User: How can a small protein grip a site where charged groups, many of them arginines, lie among exposed hydrophobic side chains? The target is RNA 2',3'-cyclic phosphodiesterase from Rhodobacterales.

Target: MRCFLGLALPDRVLDLLERLQEDIPVGRLVPCENLHITLSFLDDQPEARLEALHQELLRLEAAPLRLELRGLGVMGGKSPRVLSAEVTANAALTALHRHLRAKAQACGITLPRARFRPHVTLARFGQRLQPGQLQQIHQLLQHFGGFTTPVFTVQQITLYQSTLLPEGARYEALAQYPLRAETA

Starting 66-residue minibinder: SLSSFFDGDDDEFAARLLGKFFSYFRQYGIDSEETLDDLSLFLFENYGIDEDEFNELLDYYRRLNQ

In silico complex, binder last:
Amino acid sequence: MRCFLGLALPDRVLDLLERLQEDIPVGRLVPCENLHITLSFLDDQPEARLEALHQELLRLEAAPLRLELRGLGVMGGKSPRVLSAEVTANAALTALHRHLRAKAQACGITLPRARFRPHVTLARFGQRLQPGQLQQIHQLLQHFGGFTTPVFTVQQITLYQSTLLPEGARYEALAQYPLRAETA
Amino acid sequence: SLSSFFDGDDDEFAARLLGKFFSYFRQYGIDSEETLDDLSLFLFENYGIDEDEFNELLDYYRRLNQ
Repeated sequence: MRCFLGLALPDRVLDLLERLQEDIPVGRLVPCENLHITLSFLDDQPEARLEALHQELLRLEAAPLRLELRGLGVMGGKSPRVLSAEVTANAALTALHRHLRAKAQACGITLPRARFRPHVTLARFGQRLQPGQLQQIHQLLQHFGGFTTPVFTVQQITLYQSTLLPEGARYEALAQYPLRAETA
Repeated sequence: SLSSFFDGDDDEFAARLLGKFFSYFRQYGIDSEETLDDLSLFLFENYGIDEDEFNELLDYYRRLNQ
């Protein structure tokens, strides 16, 4: 079962991103229901290992996150493959990512070495973009250099199942784990 | 390059990950450009495999399955 841990976005943030997506002239747009921030890719795991992780996450103690999206970015090798809204640097988010990675590893989940660059994917591109399409992407990045959301609060993490279908990836929420203030 | 992608990983982890990439090629097939483009994007997003590394993986898979 292929899974990841992620953050769902509040409706007001989704509305802002959907309006921004109307101005993206290249690629395949990510549907509103699939907009999210990935915290940790878990890869394809047996159900028993995911159940062990689920039990650990039921006991998760972490405060709600206060986040902001700022600016657009692209990711990819020699050609851009992904256009994203970037998450403003946030120490609590980075700490949560590391904590979740450690919990997964303690359950026997082997994770690829990866840099944590939190983002919301807005559009995906094919391998071969035309020069005019590259120029449109560059102009979009400049135009939205000042894009930002209000600060928003995330109060839970979600375990998603990812299924790769002919029409694209499908994400299903399997479980949700609240982020709570400490009970001091 | 693919060798650069695995640089710093232990051999056992690298071998498991390579086997996993080959399982994706078997499950979804490699005869359609649309399927290969989608697999390339999937491996990039989830594992950080770039286009050159993907093509090295694909070439290696094809040689082993001839």

Expert: It has to cover nonpolar surface while giving partners to the charges it buries. All structures and mutation effects here are computed, not measured.

User: The starting design is the current lead, and its A14 has no steady target contact. Is predicted binding preserved, improved, or reduced following A14→Y?

Expert: Reduced. The tyrosine only grazes target R113, which binder D10 now also touches. These contacts don't explain the decline.

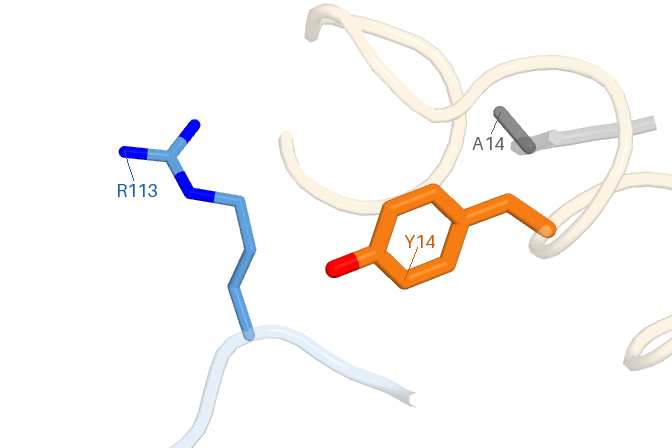
A14→Y beside target R113, with the old side chain gray, the new one orange and the target blue. Dashes in these pictures mark polar contacts in a single prediction; only those that persist from model to model count as bonds in the text.

User: Binder K20 pairs with target D43, and binder L41 rests on target R81 and R124. Is K20→R + L41→Y predicted to bind more strongly than the current lead?

Expert: No, far more weakly, with no reliable placement. Tyrosine may be too bulky there, though either mutation could be responsible.

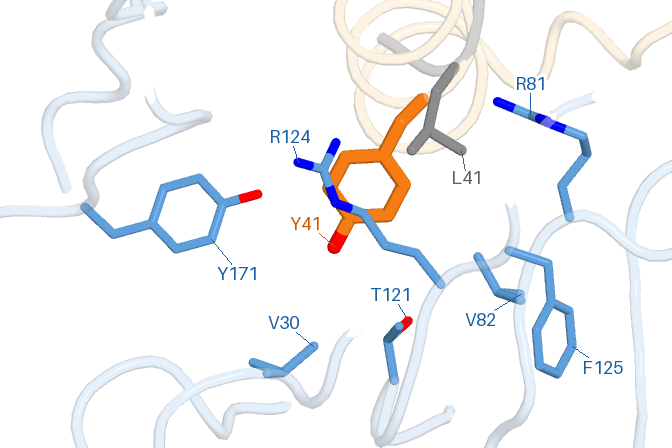
L41→Y among target R81, V82 and R124.

User: Binder D37 engages target R81, G126 and Q127, while binder D52 pairs with target K78. Does D37→E + D52→S leave modelled binding better or worse?

Expert: Worse, and the docking becomes uncertain. Lengthening one acid and removing the other may disrupt both salt bridges.

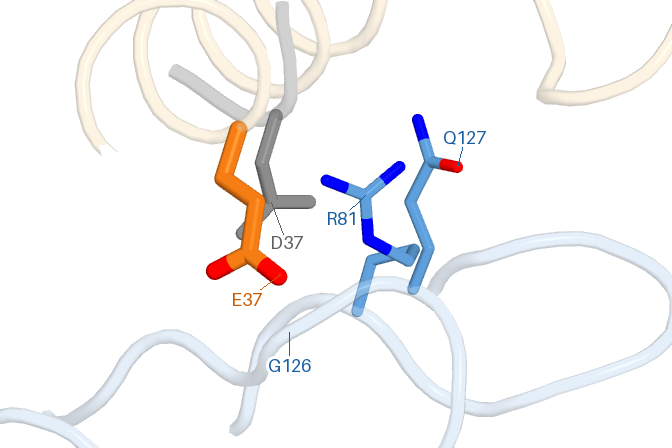
D37→E near target R81, G126 and Q127.

User: Binder F21 lacks a steady contact, Y28 touches target L164, and D38 pairs with target R28. Which way does predicted binding move with F21→Y + Y28→L + D38→E?

Expert: Upward, making this the current lead. Y21 hydrogen-bonds to target R2 and D43 and touches L164. L28 spreads over target L164, L165 and P166, and E38 keeps the salt bridge. Added hydrogen bonds and nonpolar coverage plausibly help, but this step cannot separate them.

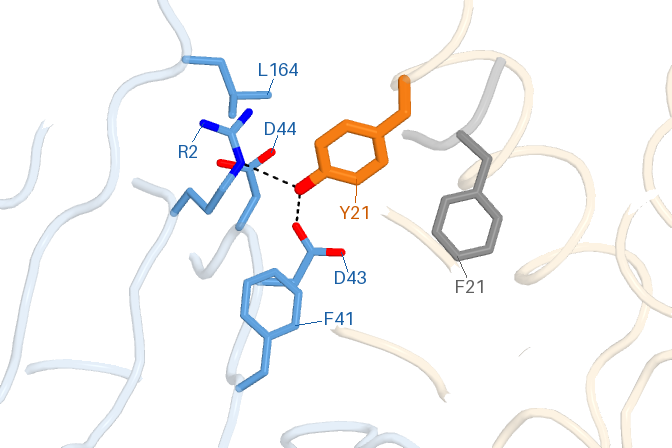
F21→Y with target R2, D43 and L164, the old binder overlaid on the new pose.

User: With Y21 bridging target R2 and D43, is expected binding preserved, improved, or reduced following Y21→L?

Expert: Reduced. Leucine finds no steady contact, the binder shifts, and its K20 loses a salt bridge to target D44. The tyrosine probably helps anchor the first helix.

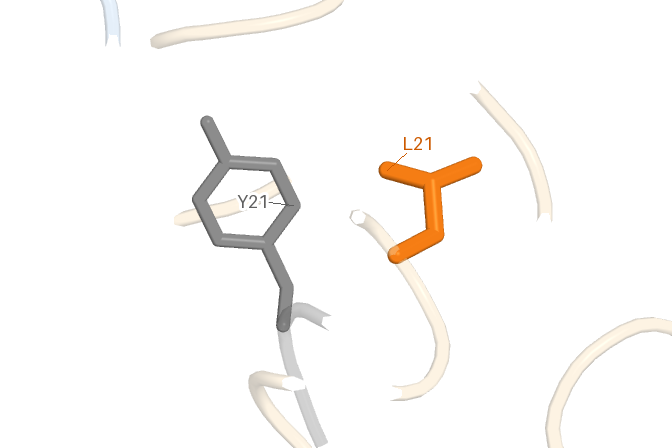
Y21→L, with the old binder overlaid on the new pose.

User: Binder L41 still lies against target R81 and R124. Is L41→I alone a stronger binder in the predictions?

Expert: No, weaker. Isoleucine keeps only the R124 contact. Branching nearer the backbone may fit less well in this particular design.

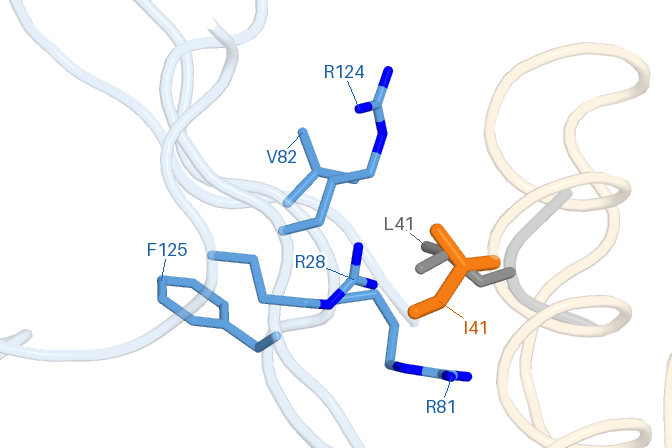
L41→I among target R81, V82 and R124.

User: Binder F13 touches target T110, S40 hydrogen-bonds to target R81, and E45 pairs with target R124. Is predicted binding better or worse after F13→Q + S40→D + E45→S?

Expert: Much worse, with no dependable bound arrangement. Losing the acid beside R124 is one plausible cause among the three changes.

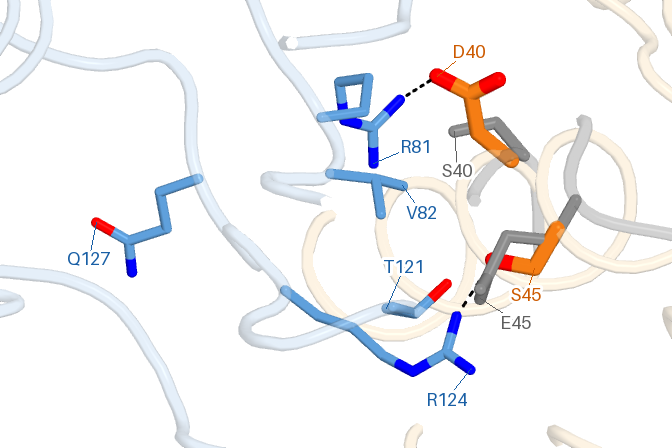
E45→S + S40→D near target R81, R124 and Q127.

User: Binder L28 covers target L164 through P166, L41 meets target R81 and R124, and F44 meets target M75 and G76. Where does L28→Y + L41→I + F44→I take modelled binding?

Expert: Downward. Both isoleucines retain those partners, but Y28 reaches only P166. Thinner coverage of that hydrophobic patch may contribute.

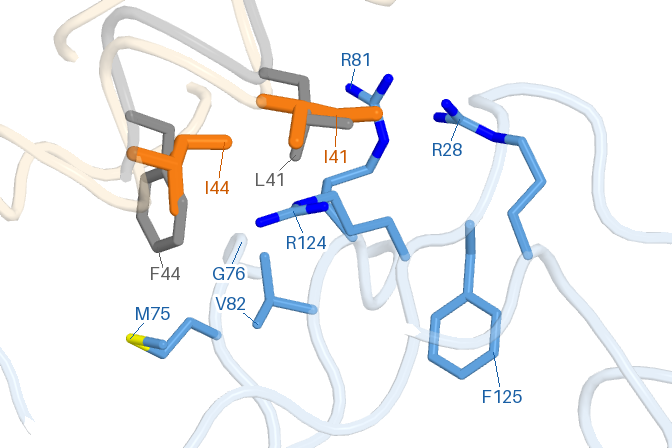
L41→I + F44→I near target M75, G76, R81 and R124.

User: Binder K20 pairs with target D43 and D44, while L41 and F44 sit as before. Does K20→L + L41→W + F44→Q preserve, improve, or reduce predicted binding?

Expert: It reduces it sharply, leaving no trustworthy pose. Lost salt bridges, crowding by tryptophan and lost aromatic packing are all possible causes.

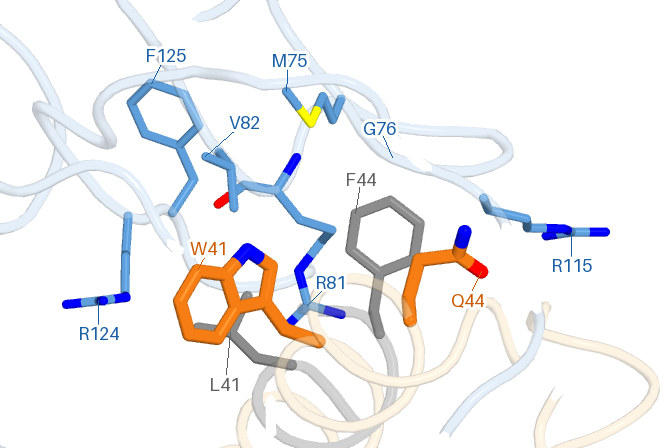
L41→W + F44→Q overlaid on the earlier pose, near target M75, R81 and R124.

User: Binder L17 only brushes target D43, and L41 leans on its two target arginines. Should L17→I + L41→I be expected to bind more strongly?

Expert: No, far more weakly. I17 still brushes D43, I41 keeps only target R81, and binder D37 loses its backbone hydrogen bond to that arginine. Two added beta-branched residues might disturb helix packing.

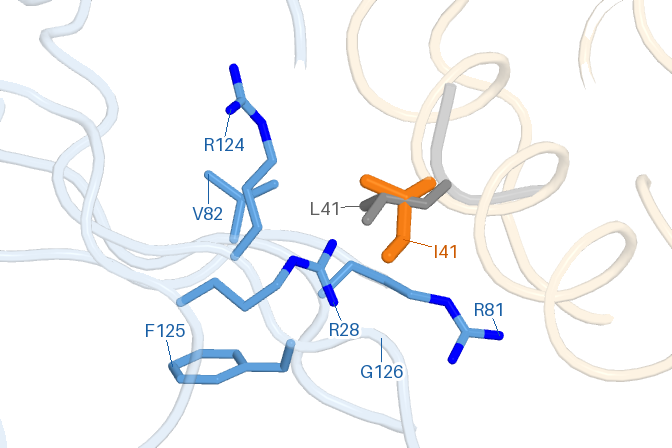
L41→I near target R81, R124 and G126.

User: Binder E38 and E45 pair with target R28 and R124, respectively. Does E38→Q + E45→R leave computed binding better or worse?

Expert: Far worse, and no convincing complex emerges. Neutralizing one acid and reversing the other's charge probably turns attraction to these arginines into repulsion.

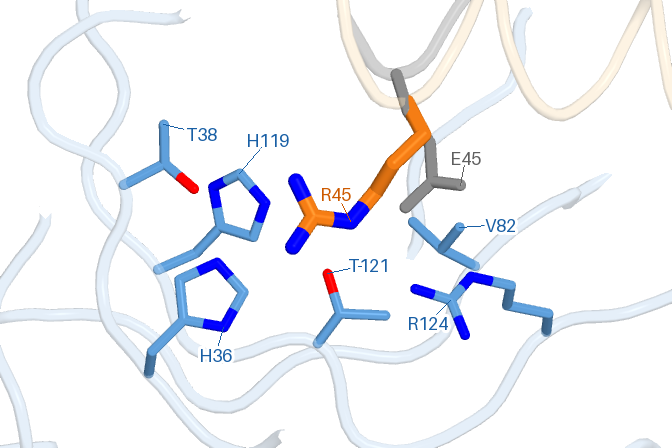
E45→R among target V82, H119, T121 and R124.

User: Binder E33 has no steady partner, whereas L41 contacts target R81 and R124. Which direction does predicted binding take with E33→Q + L41→A?

Expert: Steeply downward. Q33 skims target R128, A41 scarcely reaches target R81, and binder D37 loses its salt bridge. Alanine is probably too small to support this region.

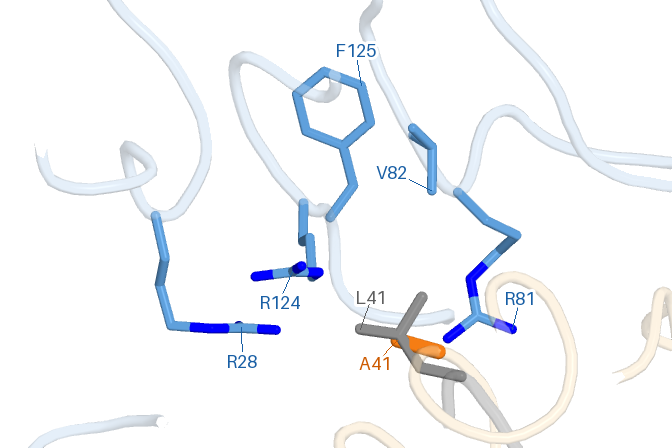
L41→A among target R81, V82 and R124.

User: Binder F42 rests on target L164. Is modelled binding preserved, improved, or reduced following F42→H?

Expert: Roughly preserved, so the current lead stays. Histidine lightly touches target R2 and F41, suggesting that this position tolerates a more polar ring.

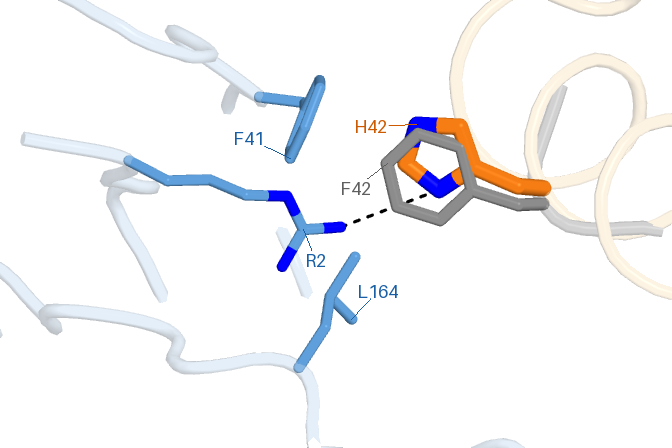
F42→H beside target R2, F41 and L164.

User: Binder I30, in a loop, makes no steady target contact. Is I30→F predicted to be a stronger binder?

Expert: Yes, stronger, and it becomes the current lead. F30 settles against target P166. The longer side chain probably closes a gap, and aromatic faces pack well against proline.

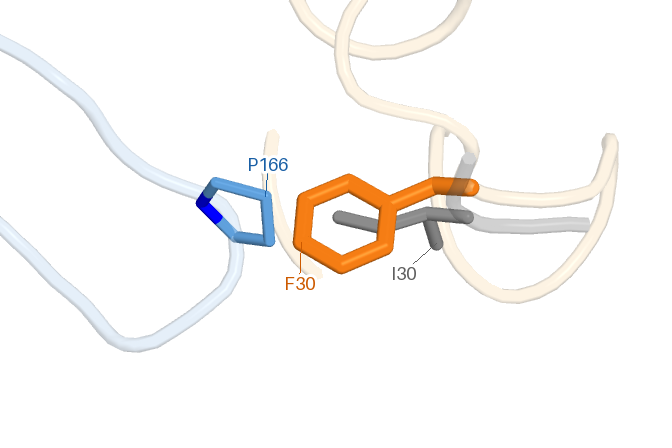
I30→F beside target P166.

User: Binder L28 still covers target L164 through P166, and L41 meets target R81 and R124. Is expected binding better or worse with L28→F + L41→I?

Expert: Much worse. Both keep their partners and I41 adds target V82, but the binder shifts. Its D37 loses hydrogen bonds to target R81 and Q127, and its K20 approaches the like-charged target R2. Those costs may outweigh the added packing.

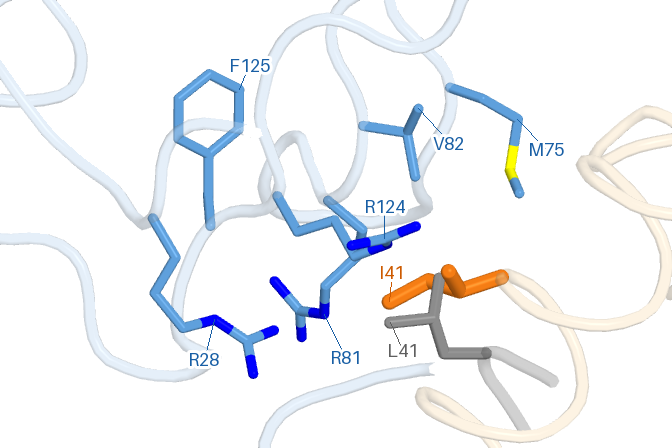
L41→I near target M75, R81, V82 and R124.

User: Binder F13 touches target T110, L17 brushes target D43, and D37 engages target R81, G126 and Q127. Which way does F13→L + L17→V + D37→E move predicted binding?

Expert: Sharply downward. Those contacts mostly survive, but E37 lacks the backbone hydrogen bond to R81, and binder L28 leaves its hydrophobic patch. Smaller side chains may support the first helix less well.

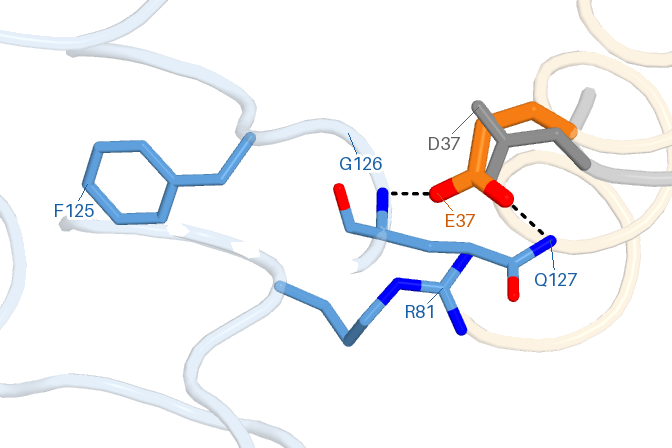
D37→E beside target R81, G126 and Q127.

User: Binder A14 still lacks a steady contact, and L41 still meets target R81 and R124. Is predicted binding preserved, improved, or reduced following A14→Y + L41→I?

Expert: Improved, so both are carried forward. In a shifted pose, Y14 lies on target P112, and I41 contacts target R81, V82 and R124. Binder F5 and D10 gain hydrogen bonds to target R115 and R113, respectively. Each mutation fared worse alone in an earlier design, so the benefit seems to depend on their pairing or the surrounding sequence.

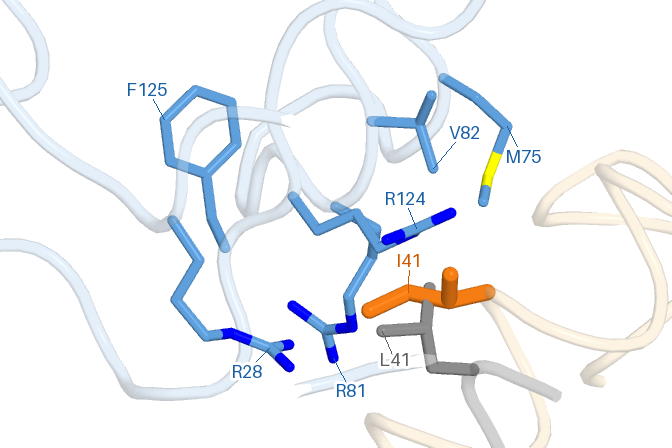
L41→I amid target M75, R81, V82 and R124.

User: Which design comes out best overall?

Expert: The one carrying A14→Y + F21→Y + Y28→L + I30→F + D38→E + L41→I, predicted to bind far better than the start.

Final sequence: SLSSFFDGDDDEFYARLLGKYFSYFRQLGFDSEETLDELSIFLFENYGIDEDEFNELLDYYRRLNQ

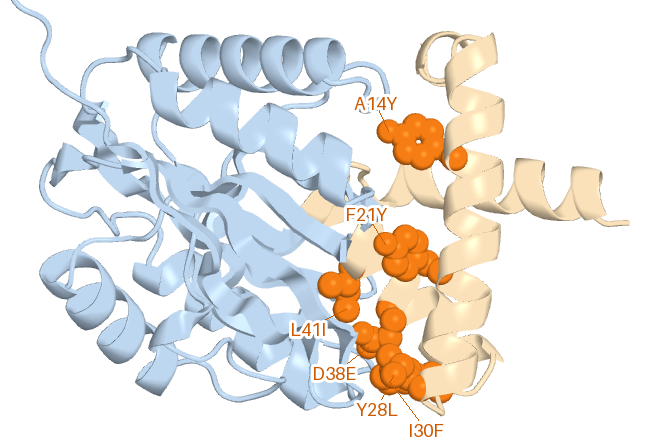
The final complex, with the target pale blue, the binder pale orange and the mutated side chains as orange spheres.

User: What does this target want from a binder?

Expert: The predictions favor acids at binder positions 37, 38 and 45, facing target R81, R28 and R124, and lysine at 20, facing target D43 and D44. Tyrosine at 21 offers a hydroxyl to both R2 and D43 on the target.

For nonpolar coverage, they favor binder L28 and F30 around target P166, and aromatic residues at 13, 14 and 47 around target P112. Binder F44 covers target M75, while position 41 suits a medium aliphatic side chain, leucine or isoleucine depending on context. Position 42 accepts phenylalanine or histidine.

They disfavor removing or reversing the acids' charges, lengthening D37, putting leucine at 21, or placing alanine or a large aromatic at 41. Most of these warnings come from combined mutations, so they remain tentative for any single position.